# Designing a minibinder for UPF0150 protein ssl0738

The target is the bacterial UPF0150 protein ssl0738, or possibly one domain of it: MKAELTAIIEAAEDGGYWAICPEIPGANGQGDTIAEAKASLKSAIQLIVEDRLEDIRRGLPEEAIEETILIP

The starting design is an 87-residue minibinder: MSLKEKLLKAYKKFRKVLKERGLDEKFKEIVKKFSSEEGSESFIYNLAVRGRMLELAQFVPKSKELAKLYNEVQKLIIEFKRELRRQ

A model of the two together, with the target as the first chain:
């Protein structure tokens, strides 16, 4: 159904914009425009999620079952 | 330059900007919890593998410069982890 994440974007104190994703701790974005900050945040989210999955998959015992859950 | 050296360099740049903004004392309190000497291999391991980098995210709010430097460190941490895994 949906795979949408929240972007909170604010004017940065030192000019431009700063962004976070509350669902993904540690994901930050920045840019001179709102669009750039959002794109920066998206890249950070992708990197963090991929890294976390790589870490988890590397440590799985052979018996582990990986399934996908759709959130409607 | 090795990924470890690049990572430490990026981290020090982030740390320098924190000091310039008057946040150094609070930052020192956080890193003391790592139980490792700043700059050591154990410190790098804490940042990269034990998720301690996330504790540093609190210093990024509302700063474009700090967010950029944080993201550079984070990217290098992930690259460093991948390099370790290939050994």
């Amino acid at each position: 159904m949906k795979a949408e994440l929240t972007a909170i974007i604010e004017a940065a104190e030192d000019g431009g914009y700063w962004a976070i994703c509350p669902e993904i701790p540690g994901a930050n974005g920045q840019g001179d425009t709102i669009a750039e900050a959002k794109a920066s945040l998206k890249s950070a989210i992708q990197l963090i999620v991929e890294d976390r999955l790589e870490d988890i998959r590397r440590g799985l015992p052979e018996e582990a079952i990986e399934e996908t859950i759709l959130i409607p | 330059m090795s990924l470890k050296e690049k990572l430490l360099k990026a981290y020090k740049k982030f740390r320098k900007v924190l000091k310039e903004r008057g946040l150094d004392e609070k930052f020192k309190e956080i890193v003391k919890k790592f139980s490792s000497e700043e700059g050591s291999e154990s410190f790098i391991y804490n940042l990269a593998v034990r998720g301690r980098m996330l504790e540093l995210a609190q210093f990024v709010p509302k700063s474009k410069e700090l967010a950029k430097l944080y993201n550079e460190v984070q990217k290098l941490i992930i690259e460093f982890k991948r390099e370790l895994r290939r050994q």

Every structure and every effect described here comes from computational prediction, not from measurement.

## Design 1

Problem: Is the K62G, R85Y variant predicted to bind better than the starting design, worse, or the same?

Solution: Better, and it becomes the incumbent, the best design so far. In a binder loop, Lys62 forms a salt bridge with target Glu10 and rests against target Glu13 and Trp18. Glycine keeps only the backbone hydrogen bond to Glu13.

On binder helix 5, Arg85 pairs with target Asp55 but lies against the similarly charged target Arg58. Tyrosine gives up the salt bridge and still touches Arg58. Binder Asn71 also settles against target Asn28. Relief of charge repulsion or a freer loop may explain the gain, but neither change is tested alone.

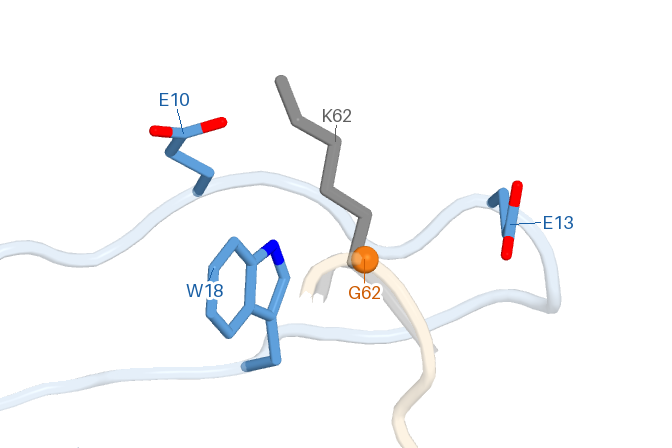
K62G with target Glu10, Glu13 and Trp18, showing the old side chain in gray, the new residue in orange and target residues in blue. These views use one predicted model apiece and draw its polar contacts as dashes; the discussion ignores those that don't recur across predictions.

## Design 2

Problem: Can you tell me whether Y70F with K81Y improves or worsens predicted binding?

Solution: Worsens it, by a lot, so the incumbent stays. On binder helix 5, Tyr70 grazes target Gly26 and Asn28, while Lys81 forms salt bridges with target Asp51 and Asp55. The variant cannot be placed reliably on the target, so its contacts are unknown. Losing a positive charge beside the aspartates is a plausible cause, though the missing Tyr70 hydroxyl may also matter.

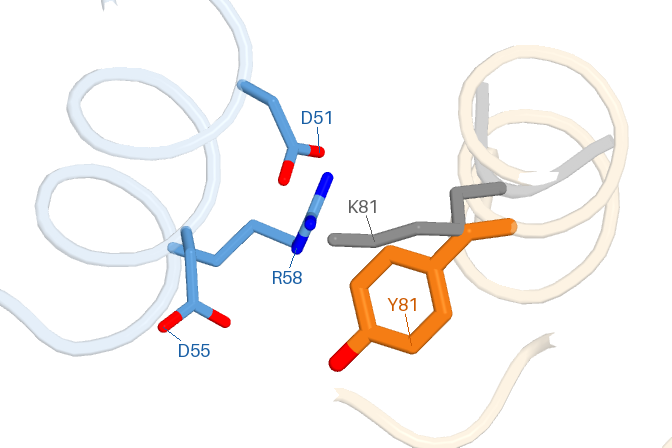
K81Y with target Asp51, Asp55 and Arg58.

## Design 3

Problem: Hypothetically, would E25K and L54P make this binder worse or better?

Solution: Neither, by prediction, and they are not kept. Position 25, on binder helix 2, makes no lasting target contact with either charge. On binder helix 4, Leu54 leans on target Pro25, which the shorter proline only brushes. Binder Asn71 also loses its packing against target Asn28. These contacts seem to contribute little.

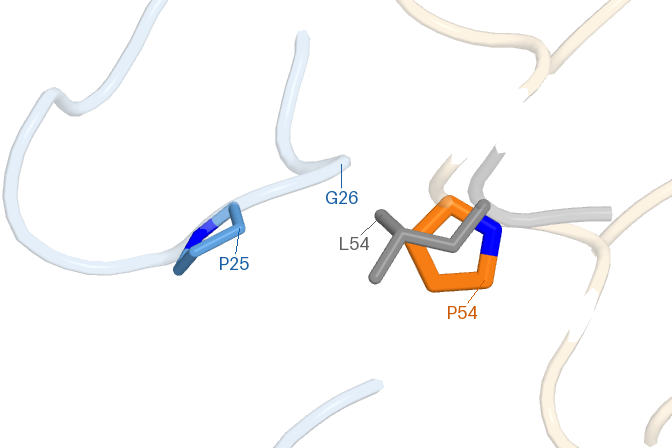
L54P with target Pro25 and Gly26.

## Design 4

Problem: Should we expect the V60L, Y85E variant to bind better than the incumbent, worse, or the same?

Solution: Far worse, and both changes are dropped. On binder helix 4, Leu60 meets target Asn28 just as valine does. On helix 5, Glu85 stays against target Arg58 and adds a salt bridge to it, while binder Lys64 gains a hydrogen bond to the backbone of target Gly15.

These attractive contacts do not explain the fall. Perhaps glutamate is unwelcome along a largely acidic target helix, or leucine fits less well.

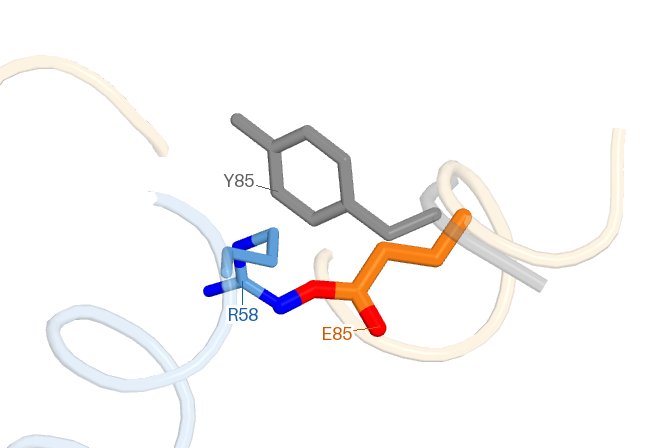
Y85E with target Arg58.

## Design 5

Problem: Do G62P and K81R improve or worsen modelled binding?

Solution: They worsen it greatly, and the incumbent stands. In the binder loop, Pro62 exchanges the backbone hydrogen bond with target Glu13 for one with target Trp18. On binder helix 5, Arg81 preserves the salt bridges to target Asp51 and Asp55 and presses against the latter, but brings its charge near target Arg58.

Other contacts rearrange too. Binder Leu54, Val60 and Pro61 leave target Pro25, Asn28 and Trp18, respectively. Binder Ala57 now meets Pro25, Pro61 moves to Asn28, and Lys64 bonds to the backbone of target Gly15. A stiffened loop, charge repulsion or both could be responsible.

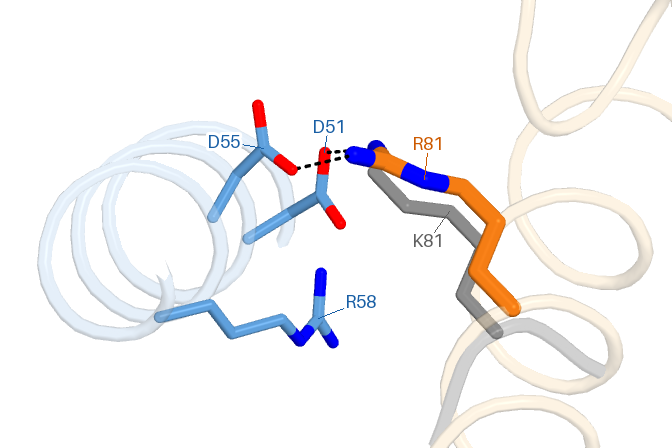
K81R with target Asp51, Asp55 and Arg58.

## Design 6

Problem: Would R82Y be expected to make binding worse or better?

Solution: Worse, so arginine stays. Arg82, on binder helix 5, forms salt bridges with target Glu50 and Glu54. Tyrosine finds no stable partner, and binder Lys75 also loses touch with target Leu47. Since this is a single change, it suggests that the acidic patch needs a long, positively charged side chain opposite it.

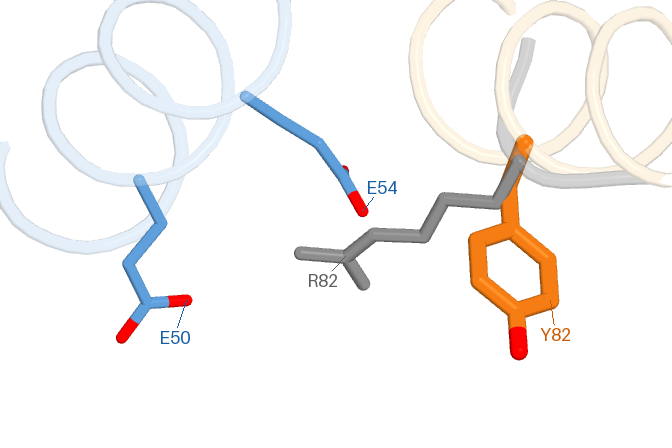
R82Y with target Glu50 and Glu54.

## Design 7

Problem: Is the G51N variant better, worse, or the same as the incumbent in computed binding?

Solution: Better, and it is the new incumbent. Neither glycine nor asparagine consistently reaches the target from this binder loop, and the only contact difference is that binder Asn71 stops packing against target Asn28. The contacts offer no explanation, although asparagine might favor a loop shape that supports the binding face.

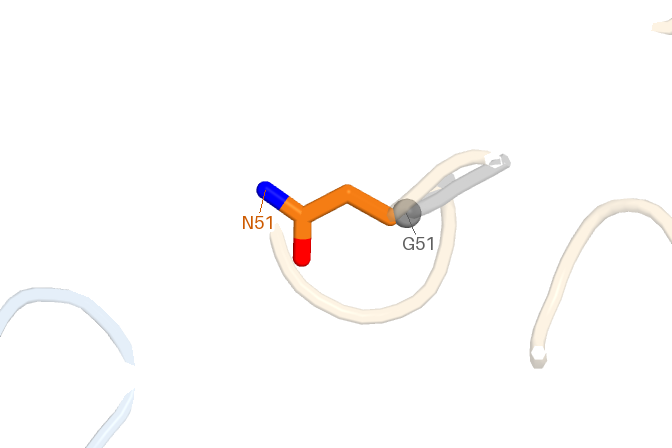
G51N, with no target residue close enough to draw.

## Design 8

Problem: Can you tell me whether P61R with A67V improves or worsens predicted binding?

Solution: Improves it, and both changes join the incumbent. In the binder loop, Arg61 lies against target Trp18, as proline does. On binder helix 5, Ala67 touches only target Gln30, whereas valine covers Asn28, Gly29 and Gln30 along that strand. Binder Val60 meanwhile loses contact with Asn28.

The branched side chain may fill space that alanine leaves empty. Arginine also suits an aromatic neighbor, however, so the credit cannot be assigned to either change.

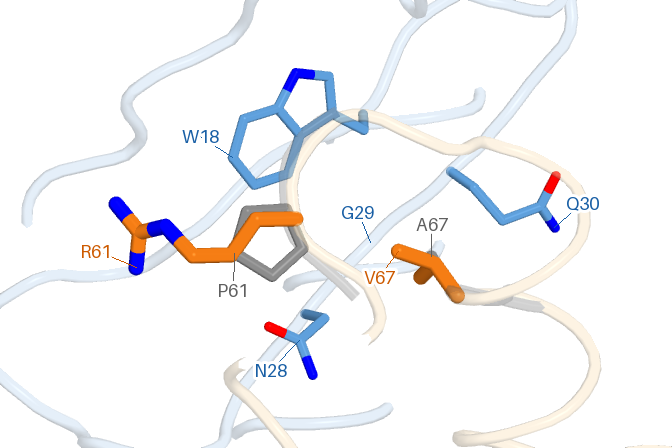
A67V and P61R with target Trp18, Asn28, Gly29 and Gln30.

## Design 9

Problem: Hypothetically, would F43L make this binder worse or better?

Solution: Far worse, by prediction, so phenylalanine stays. Position 43, on binder helix 3, has no persistent target contact before or after, leaving the loss unexplained at the interface. The aromatic ring may support the binder's own fold in a way that the smaller leucine cannot.

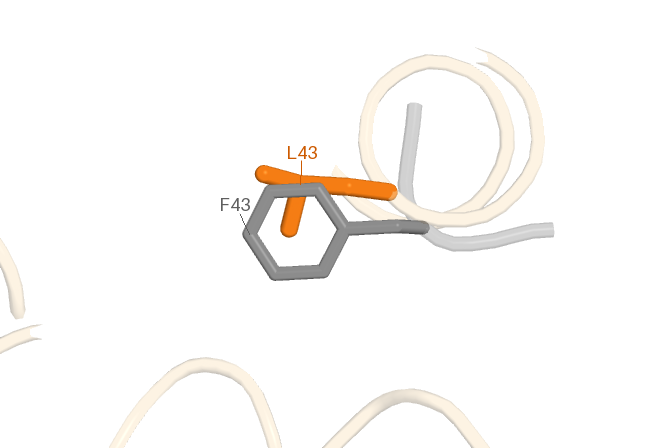
F43L, with no target residue near enough to show.

## Design 10

Problem: With L54P alone, is predicted binding better, worse, or the same as the incumbent's?

Solution: About the same, and leucine remains. On binder helix 4, the contact of Leu54 with target Pro25 gives way to one between proline and target Gly26. Binder Tyr70 gains a hydrogen bond to the Gly26 backbone. This looks like an even exchange.

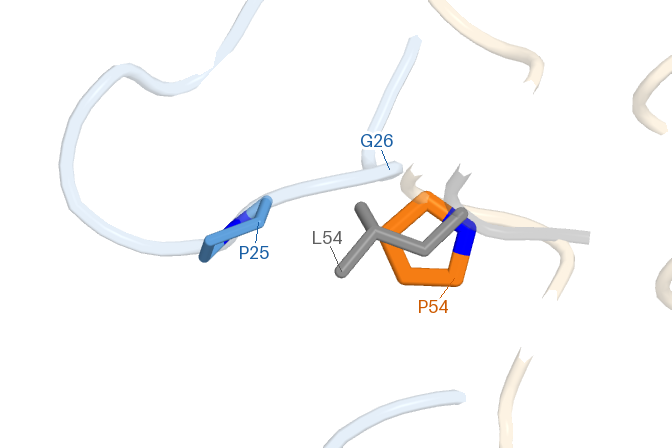
L54P with target Pro25 and Gly26.

## Design 11

Problem: Does E25K by itself improve or worsen modelled binding?

Solution: Neither; it looks neutral and is not adopted. Neither glutamate nor lysine engages the target from this spot on binder helix 2. Although the target's site is rich in acidic residues, extra positive charge here seems to bring nothing without a partner.

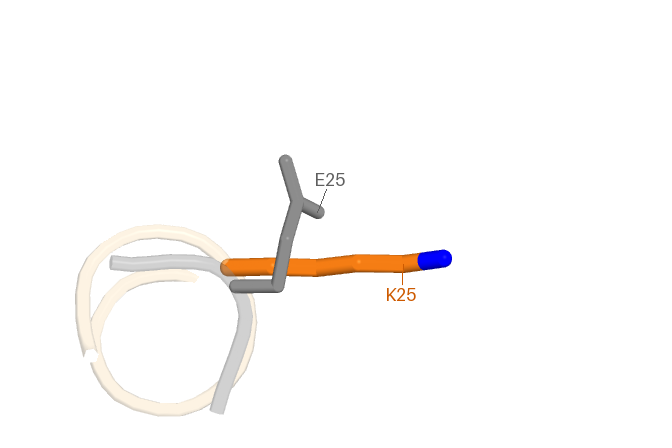
E25K, with no target residue close enough to draw.

## Design 12

Problem: Would K33E together with F43L be expected to make binding worse or better?

Solution: Worse, and the incumbent holds. Binder positions 33, on helix 2, and 43, on helix 3, lack lasting target contacts in both versions. Elsewhere, binder Arg21 gains a salt bridge to target Glu13 and binder Arg82 settles against target Glu54, while binder Lys81 loses its packing against target Asp55.

These shifts give no clear explanation. The loss is smaller than with F43L alone, so K33E may soften the cost of removing the ring.

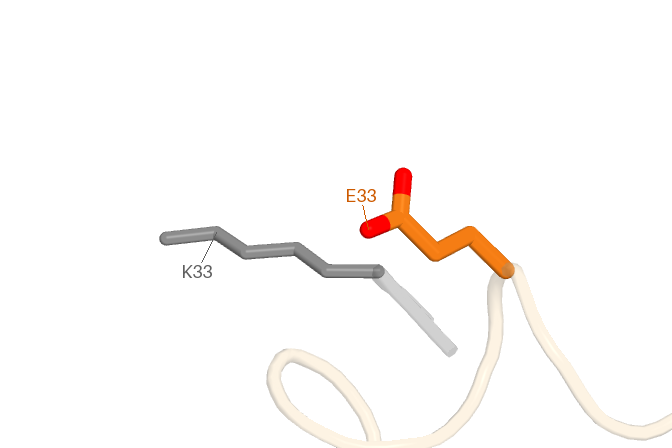
K33E, with the old binder laid onto the new pose and no target residue near enough to show.

## Design 13

Problem: Is the R21K, S35G variant predicted to bind better than the incumbent, worse, or the same?

Solution: About the same, so neither change is kept. On binder helix 1, lysine reproduces the salt bridge from Arg21 to target Asp14, suggesting that either positive side chain serves. Binder loop position 35 makes no regular target contact as serine or glycine.

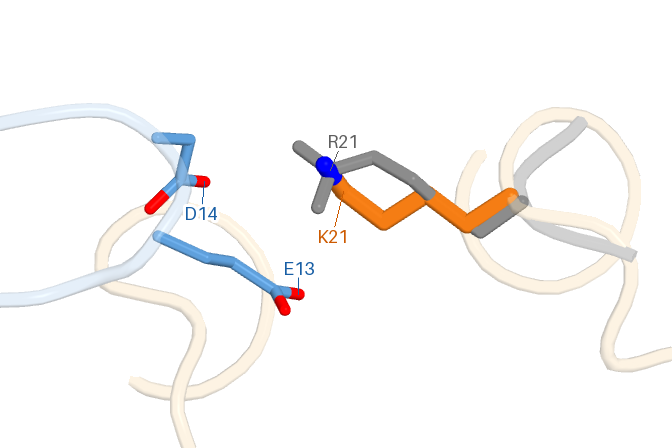
R21K with target Glu13 and Asp14.

## Design 14

Problem: Can you tell me whether L54P with F80Y improves or worsens computed binding?

Solution: Neither; the pair looks neutral, and the incumbent stays. On binder helix 4, proline retains leucine's contact with target Pro25 and also reaches target Gly26. Position 80, on helix 5, has no stable target partner with or without the hydroxyl. Binder Arg21 adds a salt bridge to target Glu13, with no evident benefit.

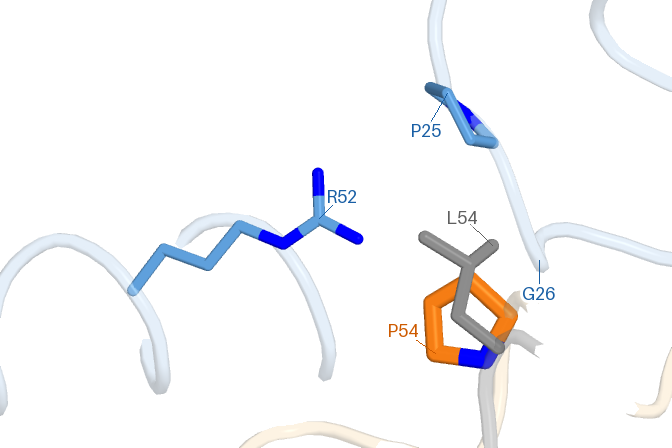
L54P with target Pro25, Gly26 and Arg52.

## Design 15

Problem: Hypothetically, would K6R and K12R make this binder worse or better?

Solution: Neither better nor worse in the prediction, so the lysines remain. Both sit on binder helix 1, without sustained target contact before or after. Swaps that preserve charge here presumably alter little that the target encounters.

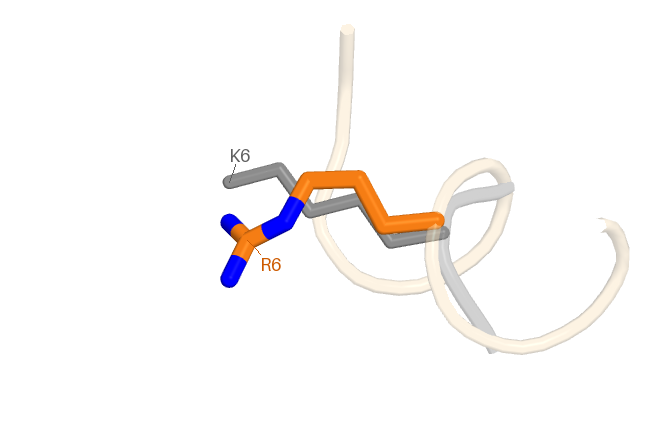
K6R, with no target residue close enough to draw.

## Design 16

Problem: Should we expect the K4L variant to bind better than the incumbent, worse, or the same?

Solution: About the same, and it is not carried forward. A hydrophobic side chain replaces a charged one on binder helix 1, but neither holds on to the target. The salt bridge from binder Arg21 to target Glu13 appears again, still without a gain.

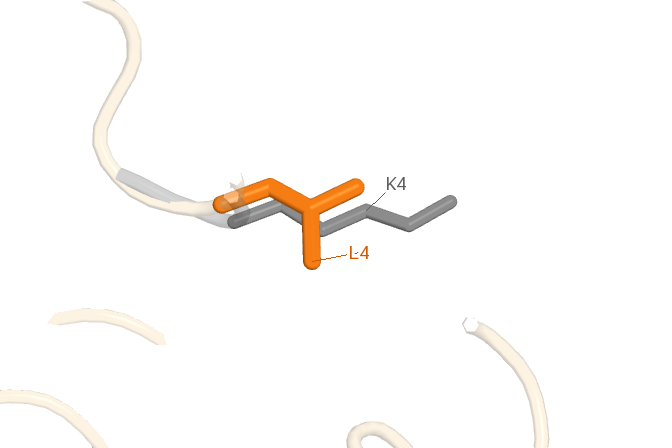
K4L, with no target residue near enough to show.

## What the predictions favor

The best design overall is design 8, which carries G51N, P61R, K62G, A67V and R85Y. It is predicted to bind far better than the starting design, and its interface is modelled with confidence.

Its sequence is: MSLKEKLLKAYKKFRKVLKERGLDEKFKEIVKKFSSEEGSESFIYNLAVRNRMLELAQFVRGSKELVKLYNEVQKLIIEFKRELYRQ

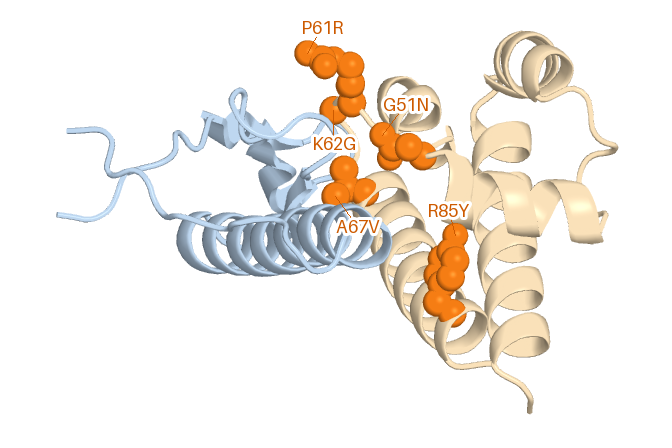
The whole final complex, with the target in pale blue, the binder in pale orange and side chains that differ from the start as orange spheres.

Binder helix 5 carries most of the interface. Opposite the target's acidic helix, the predictions favor positive side chains: binder Lys81 for target Asp51 and Asp55, and binder Arg82 for target Glu54. Beside target Arg58, the best design has the uncharged Tyr85. Binder Gln74, Lys75 and Ile78 cover the hydrophobic target residues Leu47 and Ile48, though these positions go untested.

Along the target's strands, the favored arrangement sets the small, branched binder Val67 against target Asn28 to Gln30, with binder Asn71 bonding to the Asn28 backbone and binder Lys64 pairing with target Asp32. Binder Arg61 lies on target Trp18, and binder Gly62 to Glu65 hydrogen-bond to target Glu13 and Asp14, mostly through backbone. Asp14 also accepts either arginine or lysine from binder position 21. The evidence for positions 61, 62, 67, 81 and 85 comes only from paired changes.

Outside the contact surface, the predictions favor binder Asn51 and the aromatic Phe43, possibly for the sake of the fold. They argue directly against F43L and R82Y, and against the pairs Y70F with K81Y, V60L with Y85E, and G62P with K81R. Above all, they favor keeping positive charge opposite the target's acidic helix, while an added salt bridge is no guarantee of a gain.